The target is a transcriptional regulator from Streptomyces sioyaensis, or possibly one domain of it. Its binding site spans a set of strands with exposed aromatic side chains, the adjoining loops and one face of a helix.

Target sequence: MTAYRVTARHAAKWWALEVPDLPGVFSQAKRLDKAEEAAREAIAVMLDVETEDVEVEIEPVLPSSRMHVG

The starting design is an 83-residue minibinder with three helices: MDEETREYLRGLRQKQEALFSGGKFRKLSEAERQALIEVNRRGYRRAVRALERGEADEDEAAREFTLFLIRVYRRALELLEAQ

The predicted pose of the binder on its target:
């Protein structure tokens, strides 16, 4: 069983999740656990397996912030 | 919504447009296409329900993000279902 990498970006007070190994799969929610759950369900749909059989590794994507001197 | 977030969403839209229109990079199998239709339908419902529950109404940036995603999901479904 291979864990799927899931990138998690916090943007505009939402969590956005993408699955690099499954292009086109995207999920969002106000809470990370809900977005993660939705991503797991989407992966299960893509693989035609049960959601409980999907293993994910959440990889946070930090904002590209270099806020300093303006 | 800040510009970094806007750039992210534009990039997402572009990637999905290329993939779902039978693009040059990778062709979708019939099974992948059907699965992506279901995934995008679920995403669309989540975004619409967020608006209905007022989860996006407290912050203009969050509302803009949600409306953008609804359009992304609609476009993805148009492309996927046009096959």
């Amino acid at each position: 069983m291979t864990a799927y990498r899931v990138t998690a970006r916090h943007a505009a007070k939402w969590w956005a999740l993408e699955v690099p190994d499954l292009p086109g799969v995207f999920s969002q929610a106000k809470r990370l656990d809900k977005a993660e759950e939705a991503a797991r369900e989407a992966i299960a749909v893509m693989l035609d397996v049960e959601t409980e059989d999907v293993e994910v590794e959440i990889e946070p994507v930090l904002p590209s912030s270099r806020m300093h001197v303006g | 919504m800040d510009e970094e977030t806007r750039e992210y969403l534009r990039g997402l839209r572009q990637k999905q447009e290329a993939l779902f229109s039978g693009g040059k990079f990778r062709k979708l199998s019939e099974a992948e296409r059907q699965a992506l239709i279901e995934v995008n339908r679920r995403g669309y419902r989540r975004a619409v329900r967020a608006l209905e529950r007022g989860e996006a109404d407290e912050d203009e940036a969050a509302r803009e993000f949600t409306l953008f995603l609804i359009r992304v999901y609609r476009r993805a479904l148009e492309l996927l279902e046009a096959q």

All structures and binding effects here are computed, and only experiments could confirm them. Each step edits the parent sequence, meaning the best design so far. Residues belong to the binder unless identified as the target's.

Problem 1. Ala35, in helix 2, rests against Val45 and Met46 of the target helix. Claim: the p.Ala35Val variant and the parent sequence are predicted to bind about equally. True or false?

Solution. False; the variant is predicted to bind far worse and is dropped. No reliable bound structure emerges. Alanine may fit a space too tight for valine, whose branching also suits a helix less well.

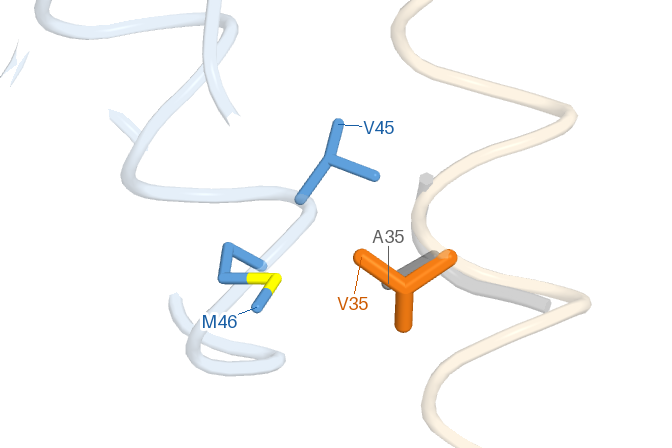
The p.Ala35Val edit, with the old side chain in gray, the new one in orange, and target Val45 and Met46 in blue. Here and below, any dashes link polar atoms that lie close in one sampled model; the text follows the consensus of the predictions, so the two can differ.

Problem 2. Tyr8, in helix 1, lies across target Arg9, Ala16 and Glu18 and hydrogen-bonds to that glutamate. Does p.Tyr8Lys leave the target bound more firmly than the parent sequence does?

Solution. No, far less firmly by prediction, and the complex cannot be modelled with confidence. Lysine could in principle pair with the glutamate, but it probably cannot replace the ring's broad packing surface. Tyr8 stays.

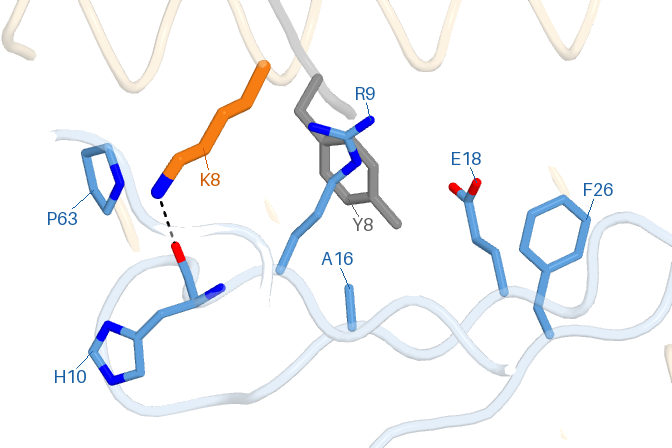
The p.Tyr8Lys edit near target Arg9, Ala16 and Glu18.

Problem 3. Besides Tyr8 on the target's strands, consider Ala50 in helix 2, which touches target Trp14, and loop residue Glu55, whose backbone hydrogen-bonds to target Lys30. Evaluate p.Tyr8Lys/p.Ala50Thr/p.Glu55Gln against the parent sequence.

Solution. It probably underperforms by a wide margin, and all three edits are discarded. No convincing binding geometry is found. Losing Tyr8 was damaging enough alone, so we learn only that the other edits do not rescue it.

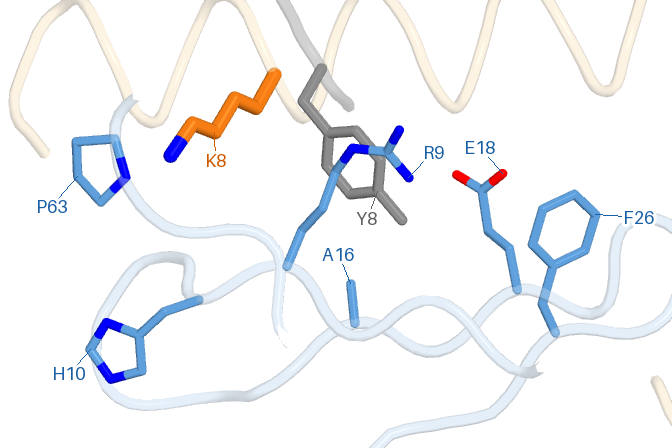
The p.Tyr8Lys edit of this combination, with target Arg9, Ala16, Glu18 and Phe26.

Problem 4. Leu12, in helix 1, touches target Phe26, while Ala35 meets target Val45 and Met46. Would p.Leu12His/p.Ala35Leu hurt the binder's grip?

Solution. Yes, predicted binding weakens greatly, so the parent sequence stands. His12 still touches target Phe26, but Leu35 keeps only target Met46. Although some contacts form elsewhere, Ala62 and Thr66 lose their hydrogen bonds to target Trp14. A bulkier residue 35 may shift the binder, or histidine may be too polar for its patch; this step cannot separate the two.

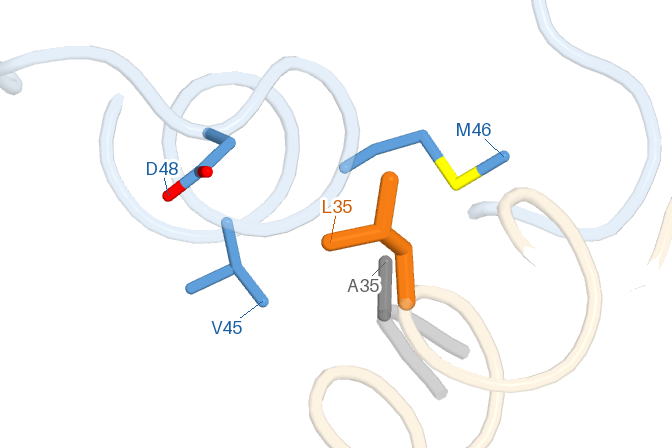
The p.Ala35Leu edit beside target Val45, Met46 and Asp48.

Problem 5. Tyr73, in helix 3, leans on target Phe26 and Gln28 and hydrogen-bonds to the latter. Claim: the p.Tyr73His variant and the parent sequence are predicted to bind about equally. True or false?

Solution. True, the computed binding is about equal, and Tyr73 is retained. His73 preserves the contact with target Phe26 and the hydrogen bond to target Gln28, suggesting that a smaller polar ring can do much the same job.

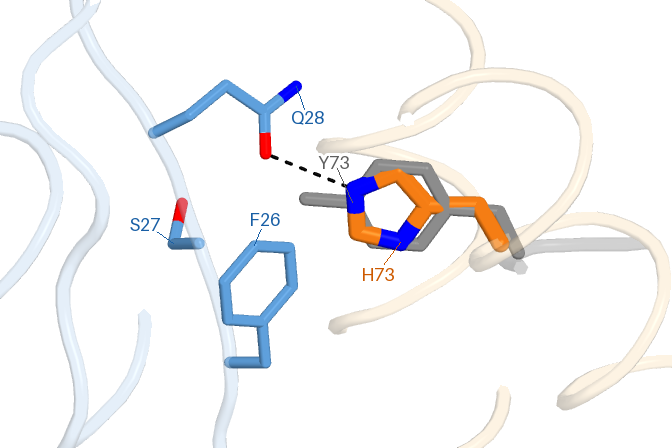
The p.Tyr73His edit with target Phe26, Ser27 and Gln28.

Problem 6. Leu36, in helix 2, reaches both Gly24 in a target loop and Met46 in the target helix. I'm curious whether p.Leu36Val holds the target more firmly. What do you think?

Solution. No, less firmly in the prediction, so Leu36 stays. Val36 touches target Met46 but loses target Gly24. The shorter side chain apparently cannot span the gap between helix and loop.

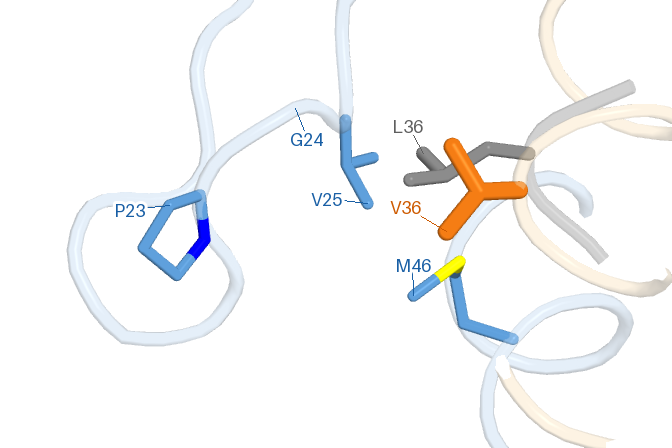
The p.Leu36Val edit with target Pro23, Gly24, Val25 and Met46.

Problem 7. Return to Ala35, with its methyl group against target Val45 and Met46. Evaluate how p.Ala35Phe affects this binder.

Solution. It probably falls far below the parent sequence and is rejected. There is no trustworthy complex to inspect. Together with the valine result, this suggests that room matters more here than added hydrophobic surface.

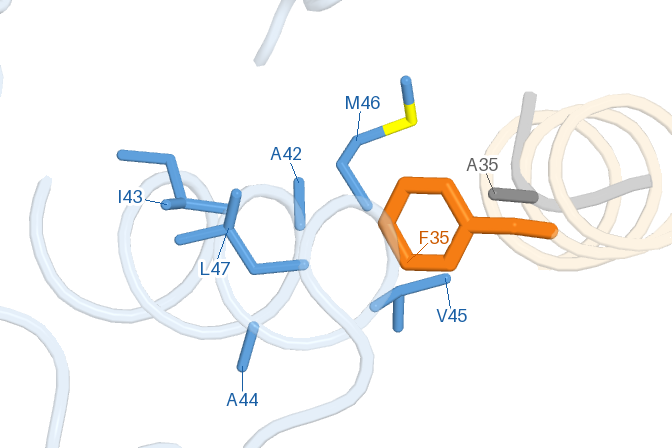
The p.Ala35Phe variant laid onto the parent's pose, beside target Ala42 through Leu47.

Problem 8. Lys15, in helix 1, forms a salt bridge with target Glu18, and loop residue Asp59 forms another with target Lys13. Ala35 sits against the target helix. Would p.Lys15Leu/p.Ala35Pro/p.Asp59Pro hurt the binder's grip?

Solution. Yes, it is expected to weaken binding severely, and no edit is kept. The binder's placement becomes uncertain. Removing the charges behind these salt bridges could be responsible, as could putting proline in a helix, where it cannot donate a backbone hydrogen bond.

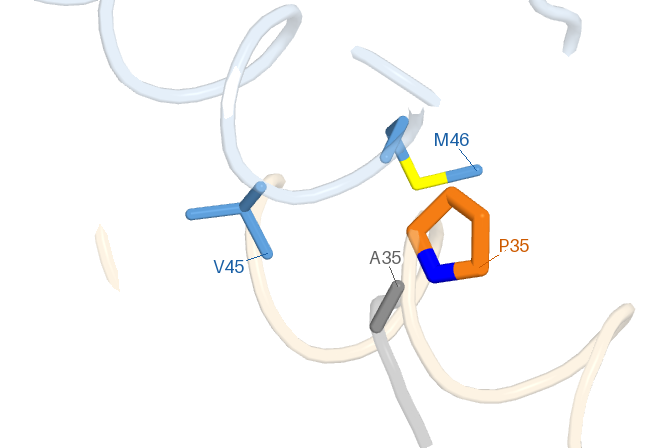
The p.Ala35Pro edit, with the variant overlaid on the parent's pose near target Val45 and Met46.

Problem 9. In helix 2, Val39 nestles among target Ala42, Val45 and Met46, while the binder's Arg42 only grazes target Glu41 and Val45. Claim: p.Val39Trp/p.Arg42Trp leaves predicted binding about the same. True or false?

Solution. False; the variant is predicted to bind far worse and is set aside. Trp39 extends to target Val25 and Phe26 and hydrogen-bonds to the backbone of target Ala42, while Trp42 lies along the target helix. Yet Ala35 and Glu38 lose target Val45, and Ala50 loses target Trp14. The large rings may make their own contacts at the cost of displacing the rest of helix 2.

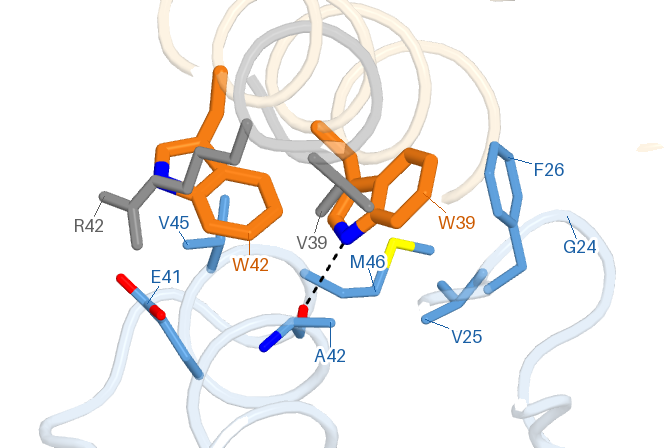
The p.Val39Trp/p.Arg42Trp edits among target Val25, Phe26, Glu41, Ala42, Val45 and Met46.

Problem 10. Gln16, in helix 1, hydrogen-bonds to the backbone of target Gly24. Does p.Gln16Ile leave the target bound more firmly?

Solution. No, about as firmly by computation, so Gln16 remains. Ile16 gives up the hydrogen bond and touches target Phe26, where Val72 also takes over from Leu69, while Leu36 loses target Gly24. The gains and losses seem to cancel.

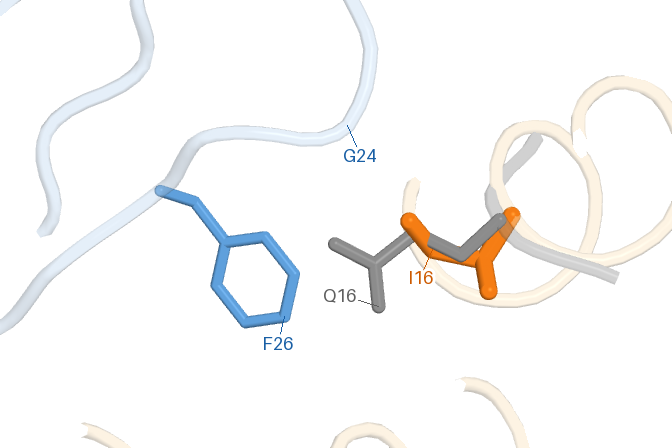
The p.Gln16Ile edit with target Gly24 and Phe26.

Problem 11. Glu38, in helix 2, lies against target Val45, near the end of the target helix. Evaluate p.Glu38Arg against the parent sequence.

Solution. It probably outperforms the parent sequence, and takes its place. Arg38 hydrogen-bonds to the backbone of target Val45. Arg42 gains a salt bridge with target Glu41 and Arg46 bonds to the backbone of target Gln28, though a few other contacts lapse. Arginine can donate hydrogen bonds to the carbonyls exposed at a helix end, as glutamate cannot, and its charge likely suits a region containing target Glu41 and Asp48.

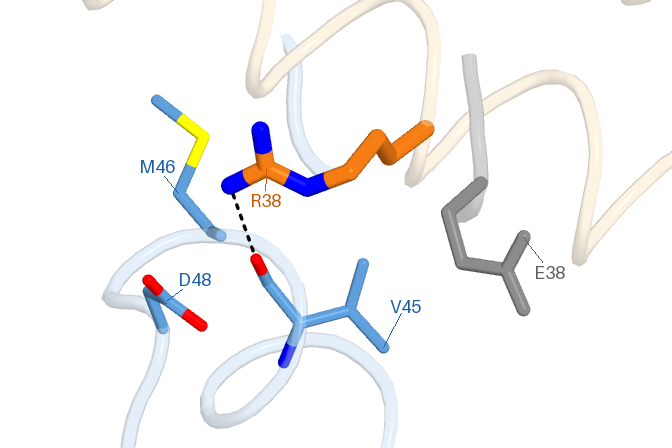
The p.Glu38Arg edit with target Val45, Met46 and Asp48.

Problem 12. In helix 3, Ala62 now only brushes target Ala12, Lys13 and Trp14, while Thr66 hydrogen-bonds to that tryptophan. Would p.Ala62Ser/p.Thr66Leu hurt the binder's grip?

Solution. No, it is predicted to improve it, and both edits enter the parent sequence. Ser62 now supplies a hydrogen bond to target Trp14, and Leu66 presses against the same residue. Tryptophan has both a polar group and a broad nonpolar face, so the pair may serve it better by dividing the work. Neither edit can be credited alone.

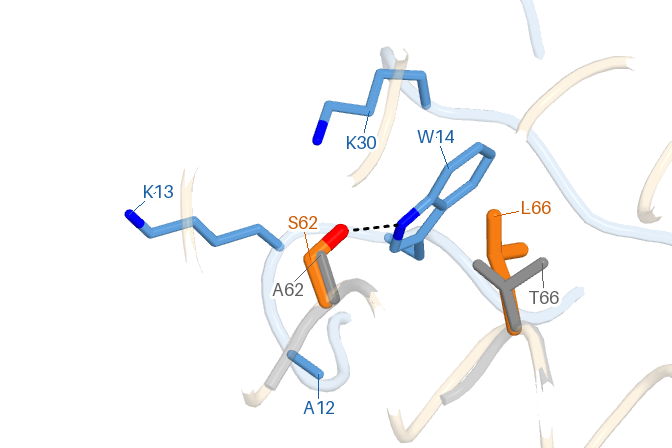
The p.Ala62Ser/p.Thr66Leu edits with target Ala12, Lys13, Trp14 and Lys30.

Problem 13. Arg42 pairs with target Glu41, Tyr44 in helix 2 has no lasting target contact, and loop residue Glu58 forms a salt bridge with target Lys30. Claim: the p.Arg42His/p.Tyr44His/p.Glu58Asp variant and the parent sequence are predicted to bind about equally. True or false?

Solution. True, about equally in the model, so the parent sequence is unchanged. His42 exchanges the salt bridge for contact with target Val45, His44 remains unengaged, and Asp58 still pairs with target Lys30. Ser62 gains hydrogen bonds while other contacts fade, which plausibly makes an even trade.

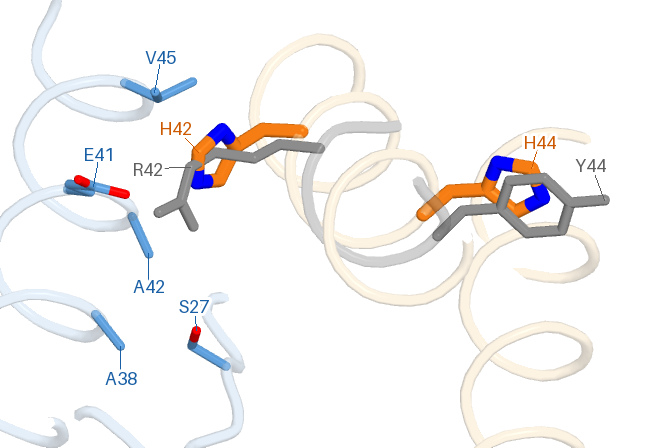
The p.Arg42His/p.Tyr44His edits with target Ala38, Glu41, Ala42 and Val45.

Problem 14. Asp59 makes its salt bridge with target Lys13, and Leu66 rests on target Trp14. I'd welcome your view: does p.Asp59Tyr/p.Leu66Glu hold the target more firmly?

Solution. No, the predicted hold is far weaker, and both edits are dropped. Tyr59 scarcely reaches target Lys13. Glu66 still touches target Trp14, but Ala50 no longer does. The lost salt bridge and a charge placed against an aromatic ring are both plausible costs.

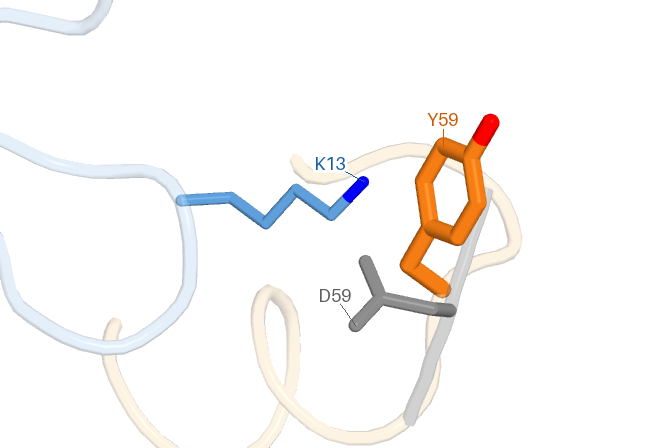
The p.Asp59Tyr edit beside target Lys13.

Problem 15. Arg42 is still paired with target Glu41, and Val72, in helix 3, makes no consistent target contact. Evaluate p.Arg42His/p.Val72Ile.

Solution. It probably matches the parent sequence, which is retained. His42 again settles on target Val45, and Ile72 finds no regular partner. The salt bridge at position 42 thus appears replaceable.

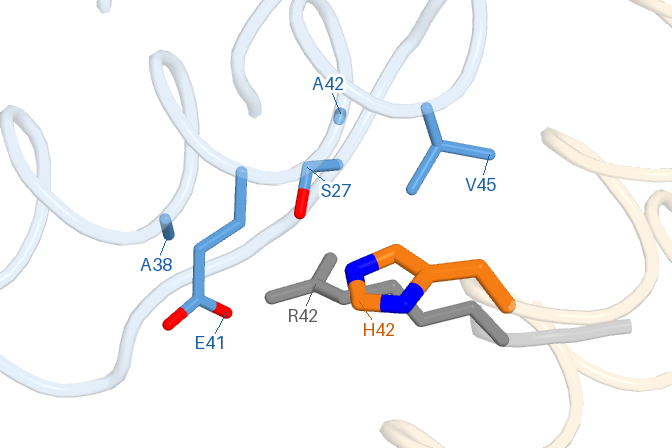
The p.Arg42His edit with target Ala38, Glu41, Ala42 and Val45.

Problem 16. Lys15 pairs with target Glu18, Leu36 spans target Gly24 and Met46, and Arg42 pairs with target Glu41. Would p.Lys15Arg/p.Leu36Tyr/p.Arg42His hurt the binder's grip?

Solution. No, computed binding improves, and this variant becomes the parent sequence. Arg15 keeps the salt bridge, and His42 touches target Val45. Tyr36 retains leucine's contacts and also reaches target Pro23, hydrogen-bonding to its backbone. Arg38 adds a bond to the backbone of target Met46, and Gln16 settles against target Gly24 and Phe26, while Leu19 and Phe20 leave the target loop. Tyrosine's reach is an attractive explanation, since shorter valine did worse, but this step does not isolate it.

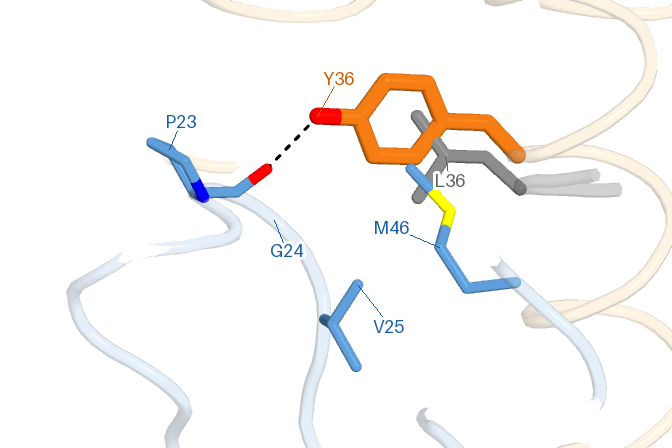
The p.Leu36Tyr edit with target Pro23, Gly24, Val25 and Met46.

Problem 17. Gln16 touches target Gly24 and Phe26 and bonds to the glycine's backbone, while Asp59 pairs with target Lys13. Claim: p.Gln16Glu/p.Asp59Glu leaves predicted binding about the same. True or false?

Solution. True, the prediction is about level, and the edits are not adopted. Glu16 keeps the packing without the hydrogen bond, Glu59 preserves the salt bridge, and Tyr73 loses its bond to target Gln28. Negative charge seems to matter more than exact length at position 59.

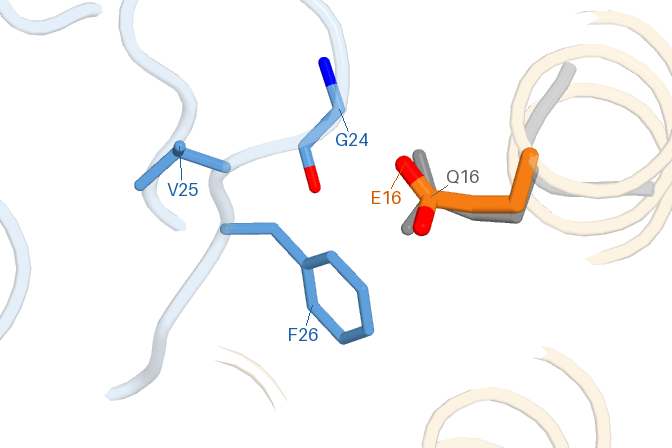
The p.Gln16Glu edit with target Gly24, Val25 and Phe26.

Problem 18. Arg15 forms a salt bridge from helix 1 to target Glu18. Does restoring the original residue, with p.Arg15Lys, leave the target bound more firmly?

Solution. No, about as firmly by prediction, so Arg15 stays. Lys15 makes the same salt bridge, and either positive side chain appears adequate. The gain in step 16 therefore probably came from Tyr36, perhaps helped by His42.

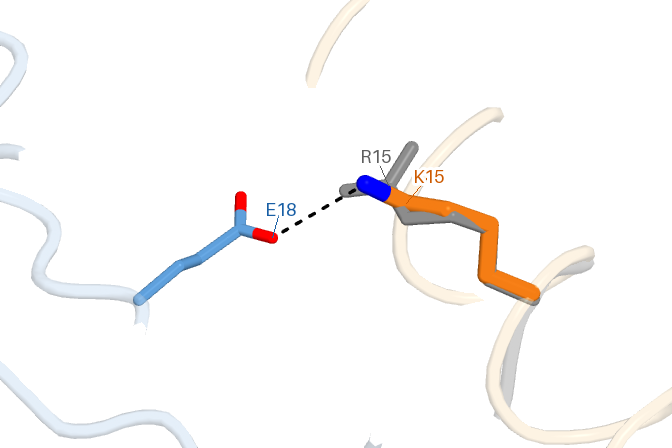
The p.Arg15Lys edit beside target Glu18.

The best design carries p.Lys15Arg/p.Leu36Tyr/p.Glu38Arg/p.Arg42His/p.Ala62Ser/p.Thr66Leu. It is predicted to bind far better than the starting design, and its interface is modelled with confidence.

Final sequence: MDEETREYLRGLRQRQEALFSGGKFRKLSEAERQAYIRVNRHGYRRAVRALERGEADEDEASREFLLFLIRVYRRALELLEAQ

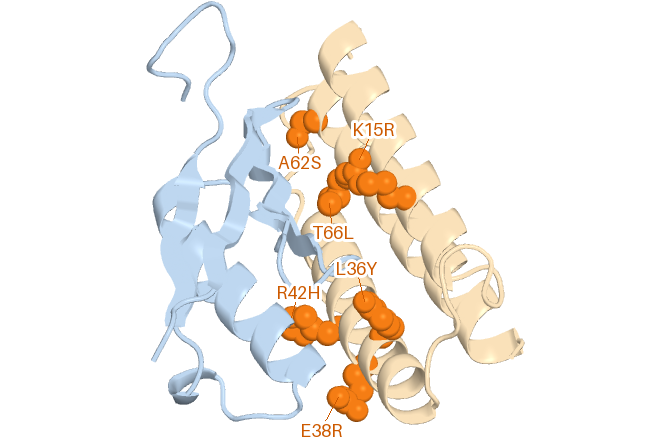
The whole final complex, with the target in pale blue, the binder in pale orange and the side chains that differ from the start as orange spheres.

What, then, does this target want from a binder? Along its strands, the predictions favor tyrosine at binder position 8 and nonpolar or aromatic cover for target Phe26 and Trp14, with Ser62 and Leu66 together offering the tryptophan a hydrogen bond and a packing partner. At its helix and the neighbouring loop, they favor a small alanine at 35, a side chain long enough to bridge the two at 36, such as tyrosine, and arginine at 38 to meet backbone carbonyls. The favored designs also keep a compact valine at 39, a positive residue at 15 and a negative one at 59, while positions 16, 42 and 73 tolerate some variation.

The predictions argue against enlarging Ala35, shortening residue 36 or replacing Tyr8 with lysine. With less certainty, because those edits came in combinations, they also discourage tryptophans at 39 and 42, proline in helix 2, glutamate at 66 and loss of the salt bridge to target Lys13.